# Antibody Fv variants against plasmid stabilization protein

The target was plasmid stabilization protein from Alphaproteobacteria.

Target sequence: MTTPLPVIITPNAADDLTASWTYLRDRNPRAADEWLAGIRDTILDLGTMPEAHPIAPESREFDLAVRRALYGKATRWRIYFAVIDGAVRVLHVRHGRRSDWQP

Starting Fv, with VH and VL each numbered sequentially: VH: EVQLVQSGAEVKKPGESLKISCKGSGYTFTKYLLGWVRQMPGKGLEWMGDIVPEWGVKVYSEKFKVQVTISADKSISTAYLQWSSLKASDTAMYYCARADSPDWKHLSEYYEYWGQGTLVTVSS VL: DIVMTQTPLSLSVTPGQPASISCRSSQSLLDSKGDNLLHWYLQKPGQSPQLLIYKASNRASGVPDRFSGSGSGTDFTLKISRVEAEDVGVYYCSQYRGFPRTFGQGTKVEIK

Computed backbone of the complex, before any changes:
Amino acid sequence: MTTPLPVIITPNAADDLTASWTYLRDRNPRAADEWLAGIRDTILDLGTMPEAHPIAPESREFDLAVRRALYGKATRWRIYFAVIDGAVRVLHVRHGRRSDWQP
Amino acid sequence: EVQLVQSGAEVKKPGESLKISCKGSGYTFTKYLLGWVRQMPGKGLEWMGDIVPEWGVKVYSEKFKVQVTISADKSISTAYLQWSSLKASDTAMYYCARADSPDWKHLSEYYEYWGQGTLVTVSS
Amino acid sequence: DIVMTQTPLSLSVTPGQPASISCRSSQSLLDSKGDNLLHWYLQKPGQSPQLLIYKASNRASGVPDRFSGSGSGTDFTLKISRVEAEDVGVYYCSQYRGFPRTFGQGTKVEIK
Repeated sequence: MTTPLPVIITPNAADDLTASWTYLRDRNPRAADEWLAGIRDTILDLGTMPEAHPIAPESREFDLAVRRALYGKATRWRIYFAVIDGAVRVLHVRHGRRSDWQP
Repeated sequence: EVQLVQSGAEVKKPGESLKISCKGSGYTFTKYLLGWVRQMPGKGLEWMGDIVPEWGVKVYSEKFKVQVTISADKSISTAYLQWSSLKASDTAMYYCARADSPDWKHLSEYYEYWGQGTLVTVSS
Repeated sequence: DIVMTQTPLSLSVTPGQPASISCRSSQSLLDSKGDNLLHWYLQKPGQSPQLLIYKASNRASGVPDRFSGSGSGTDFTLKISRVEAEDVGVYYCSQYRGFPRTFGQGTKVEIK
């Protein structure tokens, strides 16, 4: 039985979450807060079997295995992360309509 | 018991920087949203912004987003409000307040606990 | 922004008499789940605000039953059935139905 890895939010991922939460709460504050709570649970769960998540297509441009997890209605929210130095590091959070991702 | 203890009163001059603090105790600091509220002398309450201490995720009132920085250090259960360059118009009482909702399931419609306030006086 | 308008802005009350404070919002505070996202705070002299009423009509823990809230949509009322000396202070309504969070101007309650 493996102990879950610690999950660390990088500054870029925190900025992504801030931007997304700001965007959503301007429309419906209660729904935006529920979204934040749900994506938090999904992010924390990444510490359990992180390599079960598929390598993101964007990963091939780096010498780093960047993986992707999905969240939300129609799984449109994408959480990009990597396992580095024994921890899950969340690199970015994007909506499916966003054009690109950069570490 | 839940307590929010703020740093002491400050007397500053225009142009100086300042960082004031709010230390939470009696609850799991990272499970609750924390907000900052300004009260200018003789005036009502104004919401400045909220922070999720676990990850430093924050939102600002449009009025305050370029004037202050909200941050937290979860290792010492402390949130911060800071100015890079104070103005005389920043003279006010500043409160931190903790939201009602644990575990982020329902972020707060209201603030359940309030700090004692930090008076910031900015004058020549 | 959702504007919160309180009336009166000042109120002098004889001890033991009732008091009533009105709060009107520029938009409905009723959400799709049937909650009115309107809250009341009291700021006693020299003190920080404290929660009195949440979601229009629910008393916070430790708040005496002489305090009651009512209303829905855009019109809300806080009532104190018998004002006591400890009830002196400024009462604020507040909303978080719409971004950003906003407060009413406050109603100062004093003893005659």

All structures and changes in binding were predicted by computation, and none was checked by measurement.

## Step 1: VH K58V

The VH K58V substitution was predicted to compromise affinity for the target. In the starting design, this CDR-H2 lysine made a backbone hydrogen bond with target T18. The variant could not be placed reliably on the target, so the fate of that bond was unknown. A backbone contact does not readily explain a side-chain preference, although the β-branched valine may have altered the local conformation. The starting design remained the baseline.

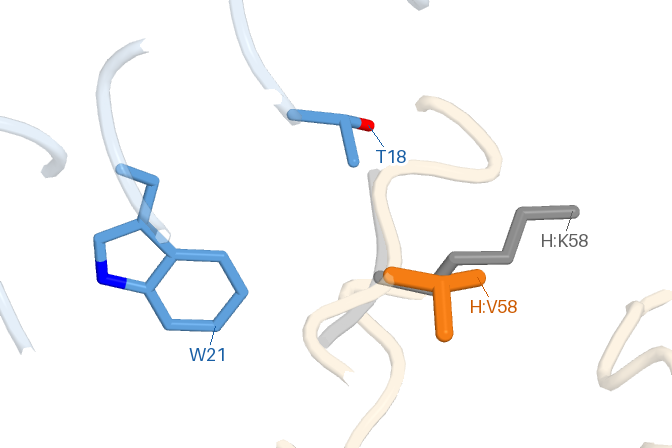
VH K58V is shown with the old side chain in gray, the new one in orange, and target T18 and W21 in blue. The close-ups each come from a single predicted structure, whose polar contacts are dashed; the description keeps to bonds found in a majority of the models.

## Step 2: VH L33D

The binder was altered by VH L33D, and its predicted grip on the target was greatly loosened. The CDR-H1 leucine had rested against target W21, as had VH V52 and V57. No dependable binding geometry emerged with aspartate. A short, charged side chain would be costly to bury in this hydrophobic cluster, which probably accounted for the loss. Leucine was kept.

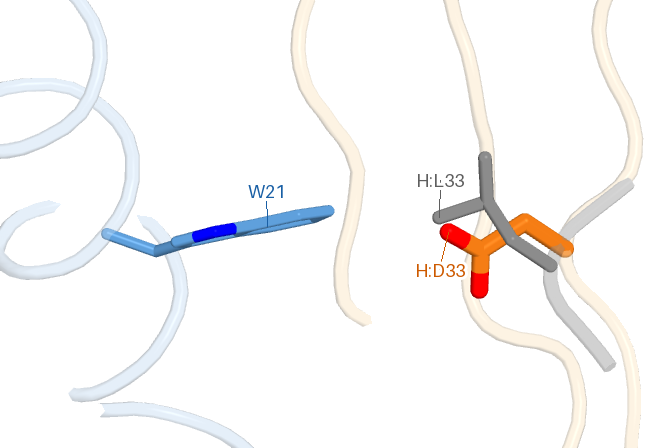
VH L33D is shown with target W21.

## Step 3: VL D31R

With VL D31R, the binder was expected to bind the target less readily. The CDR-L1 aspartate had lain against target R30 and formed a salt bridge with it, while the position of the variant on the target was uncertain. Reversing the charge presumably replaced attraction with repulsion, in a region where VL K33 and K55 already brought positive charge near target R30. The substitution was dropped.

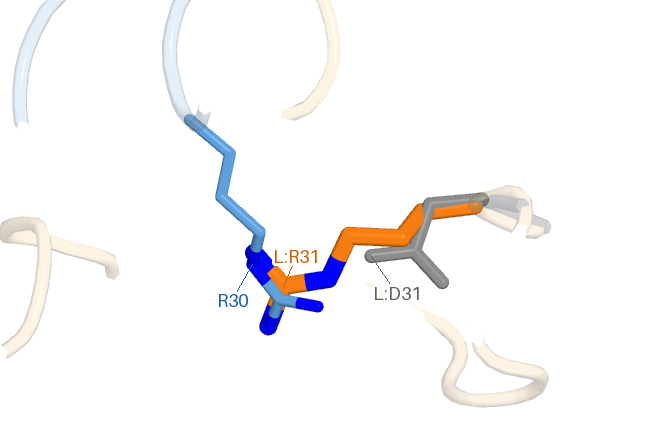
VL D31R is shown beside target R30, with the variant laid onto the earlier design's pose.

## Step 4: VH W55Y

VH W55Y on the binder brought predicted binding down relative to the baseline. This CDR-H2 tryptophan had spread across target I9, L17, R40, I43 and L44, a broad and mostly hydrophobic patch. The tyrosine variant gave no trustworthy complex to inspect. Tyrosine is aromatic but smaller and more polar, so it may have covered the patch less completely. Tryptophan stayed.

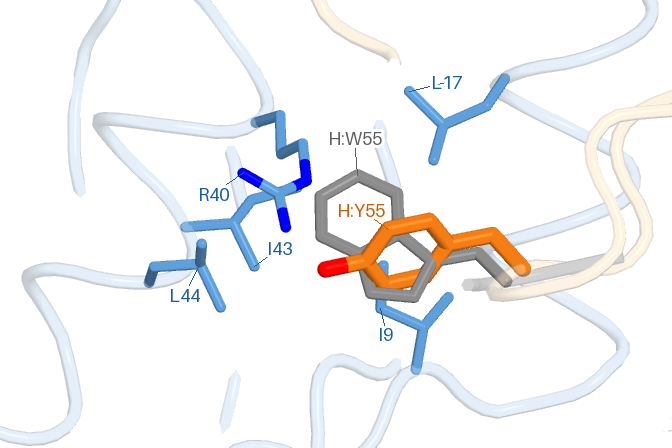
VH W55Y is shown with target I9, L17, R40, I43 and L44.

## Step 5: VH W104F

The VH W104F substitution was predicted to leave affinity about the same. The CDR-H3 tryptophan had contacted target L36, A37 and R40, and phenylalanine retained the contacts with L36 and A37. Elsewhere, VH D103 gained a salt bridge with target R40, while VH W55 lost its contact with target L44. The smaller ring appeared adequate here, or the gains and losses may have offset each other. The baseline kept tryptophan.

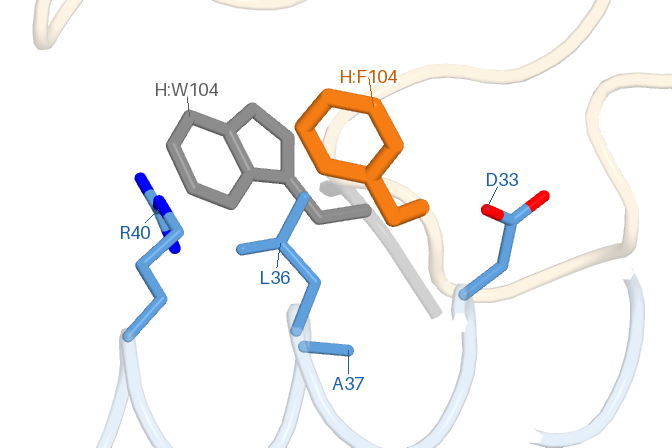
VH W104F is shown with target D33, L36, A37 and R40.

## Step 6: VH W104L

The binder was altered by VH W104L, which loosened its modelled grip on the target. It was unclear whether leucine preserved any of the tryptophan's packing against target L36, A37 and R40, because the variant had no well-defined placement. Since phenylalanine had been tolerated, this stretch of helix seemed to favor a flat aromatic ring over a smaller, branched aliphatic group. The substitution was not carried forward.

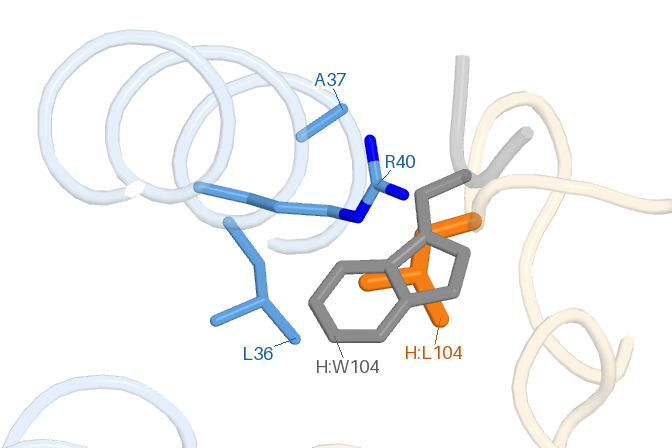
VH W104L is shown with target L36, A37 and R40.

## Step 7: VH K105R

Carrying VH K105R, the binder was predicted to bind the target more readily. The CDR-H3 lysine had only grazed target A37. Arginine settled against target E34 and A37 and formed a salt bridge with target D41, and VL D35 gained packing against target R30. Both side chains are positive, so the benefit probably came from the reach and broader hydrogen-bonding surface of the guanidinium group. This variant became the baseline.

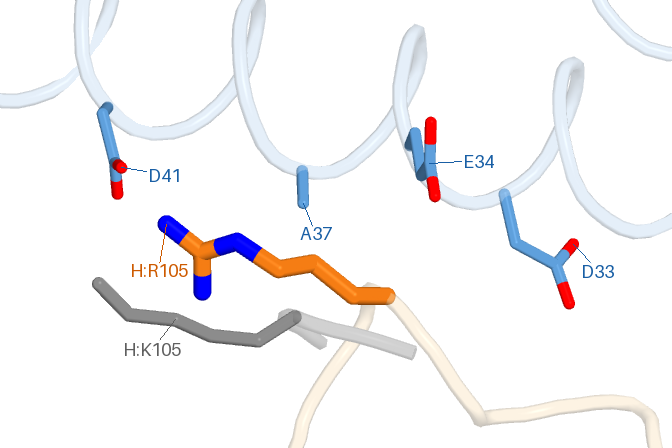
VH K105R is shown with target D33, E34, A37 and D41.

## Step 8: VH R105D

VH R105D on the binder lowered computed binding against the new baseline. Aspartate gave up the arginine's packing and its salt bridge with target D41, making only glancing contact with target D33, E34 and A37. Also lost were the VH E54 salt bridge with target R40, the VH S108 backbone hydrogen bond to target D33, and VL D31 packing against target R30. An acid facing this acidic stretch was probably repelled, disturbing the surrounding interface. Arginine was retained.

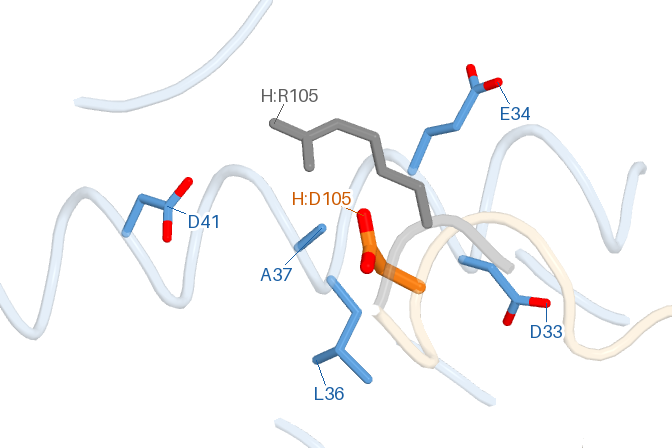
VH R105D is shown with target D33, E34, L36, A37 and D41.

## Step 9: VL Y96K

The VL Y96K substitution was predicted to compromise affinity severely. In the baseline, this CDR-L3 tyrosine hydrogen-bonded to target R25 and lay against target R25 and P29. No convincing complex was obtained with lysine. The likely causes were the removal of the ring and its hydroxyl and the arrival of a positive charge beside an arginine, though this step could not separate them. The baseline was unchanged.

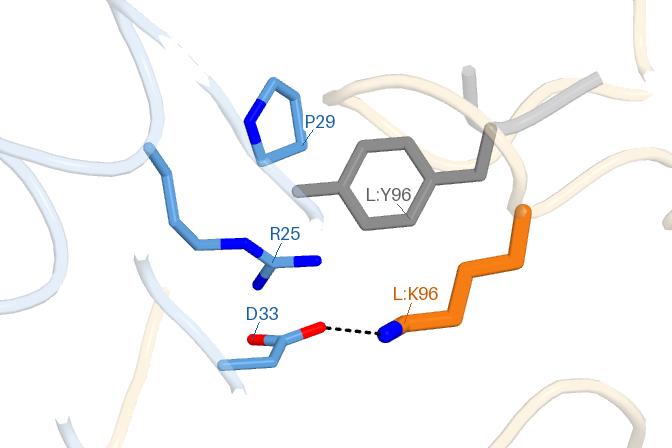
VL Y96K is shown with target R25, P29 and D33.

## Step 10: VH L107I

The binder was altered by VH L107I, and its computed grip was loosened. The CDR-H3 leucine had only brushed target D33 and L36, and isoleucine made no consistent contact with the target. VH R105 also lost its packing against target E34, and VH S108 lost its backbone hydrogen bond to target D33. Moving the branch closer to the backbone may have shifted the loop and displaced these neighbors. Leucine was kept.

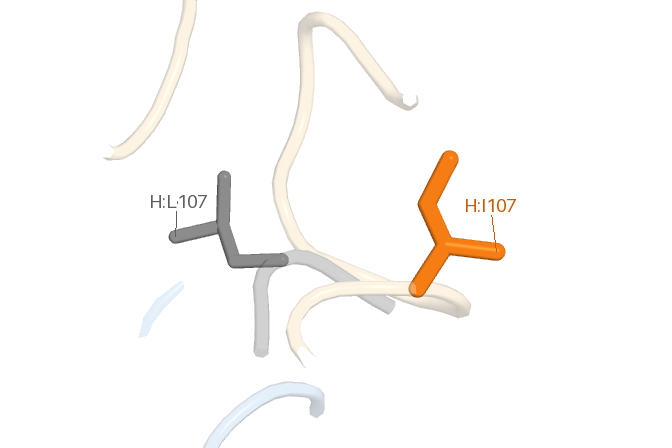
VH L107I is shown with the old binder laid onto the new pose and no target residue near enough to draw.

## Step 11: VH W55T

With VH W55T, the binder was expected to bind far less readily. The substitution removed the indole that covered target I9, L17, R40, I43 and L44, and the variant's binding mode was unresolved. Threonine is much too short to span the same surface. Together with the milder loss for tyrosine, this suggested that the patch needed a large nonpolar face. Tryptophan again stayed.

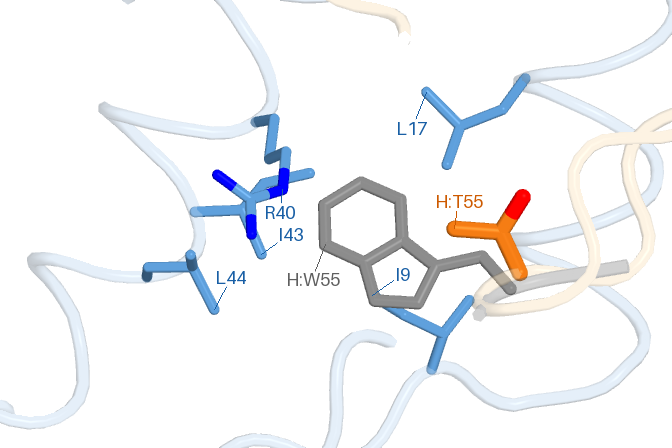
VH W55T is shown with target I9, L17, R40, I43 and L44, the variant being laid onto the earlier design's pose.

## Step 12: VL F99D

VL F99D on the binder raised predicted binding above the baseline. The CDR-L3 phenylalanine had leaned on target R25 and D26. Aspartate gave up the contact with target D26 but stayed against target R25 and formed a salt bridge with it. Charge pairing apparently suited this polar surface better than a hydrophobic ring did. The substitution joined VH K105R in the baseline.

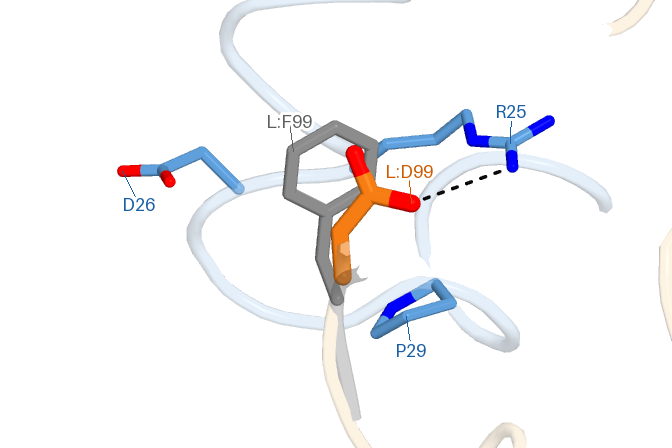
VL F99D is shown with target R25, D26 and P29.

## Step 13: VH V52Y

The VH V52Y substitution sharply compromised predicted affinity. The CDR-H2 valine had sat against target W21, and the tyrosine variant could not be positioned with any certainty. With VH L33 and V57 gathered around the same target tryptophan, there was probably too little room for a bulky ring. Valine remained in the baseline.

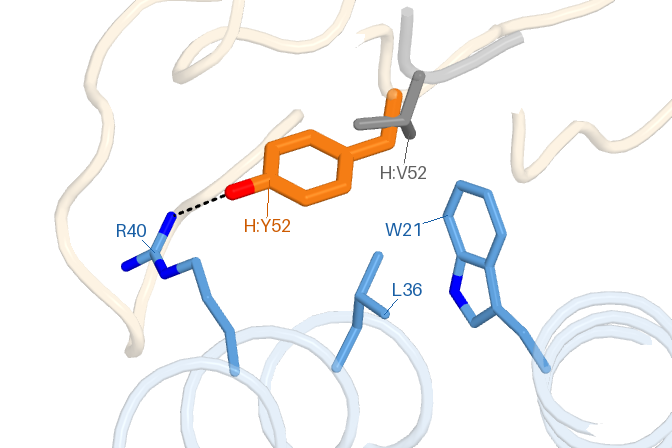
VH V52Y is shown with target W21, L36 and R40.

## Step 14: VH V59T

The binder was altered by VH V59T, and its modelled grip became much looser. In the baseline, this CDR-H2 valine contacted target T22 and R25, but no reliable contacts could be assigned to threonine. The two side chains have nearly the same shape, so the loss may have reflected the cost of burying a hydroxyl in place of a methyl group. The contacts alone did not explain so large an effect. The substitution was dropped.

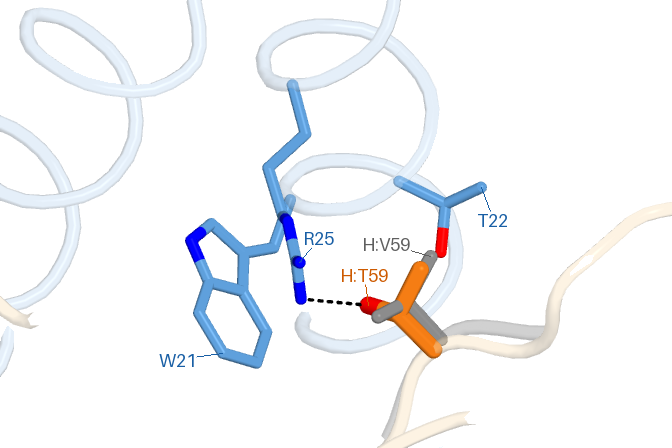
VH V59T is shown with target W21, T22 and R25.

## Step 15: VH A99G

Bearing VH A99G, the binder was predicted to bind the target more readily. Neither alanine nor glycine at this CDR-H3 position made lasting contact with the target, so the contacts offered no explanation. Glycine may have relieved crowding or allowed a more suitable backbone conformation at the base of the loop. It was carried forward with VH K105R and VL F99D.

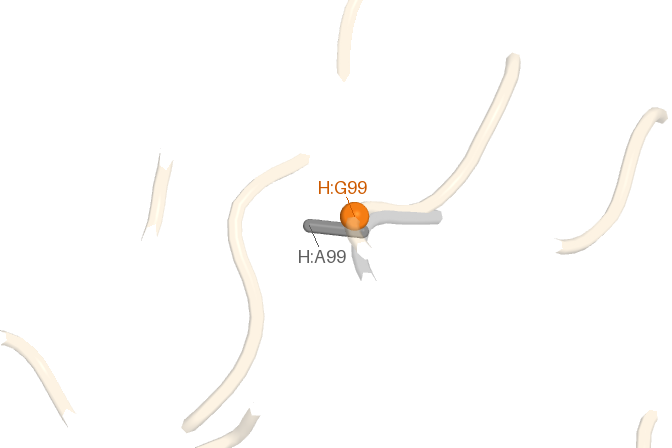
VH A99G is shown with no target residue close enough to draw.

## Step 16: VH D50Y

VH D50Y on the binder sent computed binding far below the baseline. The CDR-H2 aspartate had formed a salt bridge with target R25, and the variant yielded no credible bound arrangement. Tyrosine removed the negative charge and added considerable bulk near target R25 and W21, and either change could have contributed. Aspartate was retained.

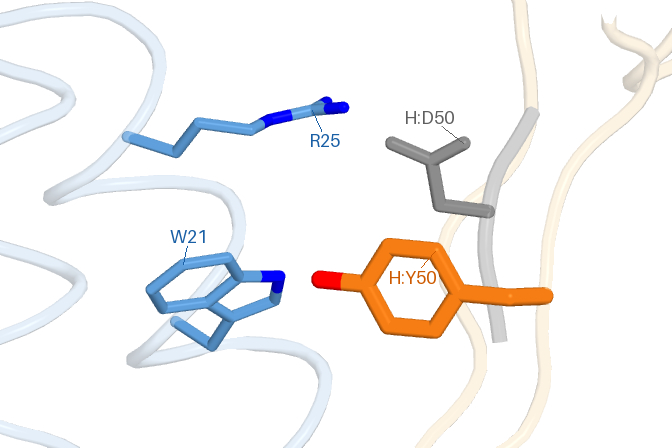
VH D50Y is shown with target W21 and R25.

## Step 17: VH E112A

The VH E112A substitution was predicted to spare affinity, leaving it roughly level with the baseline. This CDR-H3 position had no persistent contact with the target as either glutamate or alanine. Its charge therefore seemed to matter little, in contrast to the substituted aspartates that had paired with target arginines. The baseline kept glutamate.

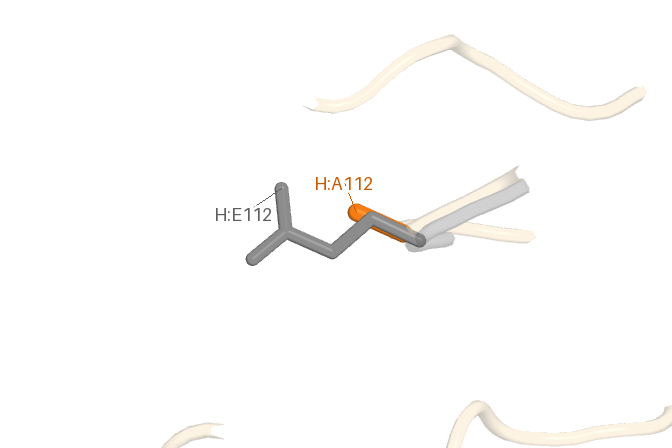
VH E112A is shown with no target residue near enough to appear.

## The final design

The best design overall combined VH K105R, VH A99G and VL F99D. It was predicted to bind far better than the starting Fv, with moderate confidence in the modelled interface.

Final sequence: VH: EVQLVQSGAEVKKPGESLKISCKGSGYTFTKYLLGWVRQMPGKGLEWMGDIVPEWGVKVYSEKFKVQVTISADKSISTAYLQWSSLKASDTAMYYCARGDSPDWRHLSEYYEYWGQGTLVTVSS VL: DIVMTQTPLSLSVTPGQPASISCRSSQSLLDSKGDNLLHWYLQKPGQSPQLLIYKASNRASGVPDRFSGSGSGTDFTLKISRVEAEDVGVYYCSQYRGDPRTFGQGTKVEIK

In the final model, VH R105 still lay against target E34 and VL D99 against target R25. The salt bridges seen when they were introduced, to target D41 and R25 respectively, did not appear, so those bridges remained tentative explanations for the gains.

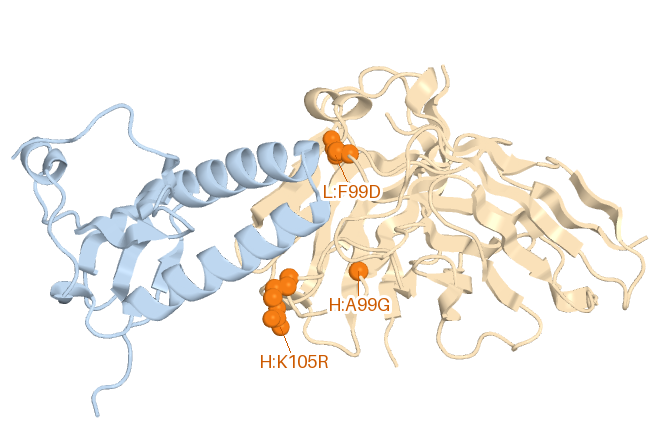
The whole final complex is shown with the target in pale blue, the binder in pale orange, and the side chains that differ from the start as orange spheres.

## What the target wanted from a binder

The predictions favored aromatic residues on the target's hydrophobic surfaces. VH 55 did best with tryptophan over target I9, L17, R40, I43 and L44, while VH 104 accepted tryptophan or phenylalanine against target L36 and A37. Around target W21, they favored aliphatic side chains of modest size: leucine at VH 33 and valine at VH 52 and 59.

On the polar surfaces, the predictions favored complementary charge. Target R25 was best met by aspartates at VH 50 and VL 99, together with tyrosine at VL 96. Target R30 was best met by aspartate at VL 31, with the untested VL D35 and VH E109 also pairing with it. Arginine was preferred at VH 105, near target E34 and D41. Glycine at VH 99, leucine at VH 107 and lysine at VH 58 were also favored, possibly for their effects on backbone shape.

The predictions argued against adding charge, polarity or bulk around target W21, shrinking VH W55, or giving up the ring at VH 104. They also disfavored positive side chains at VL 96 and VL 31, beside target R25 and R30, and an acid at VH 105.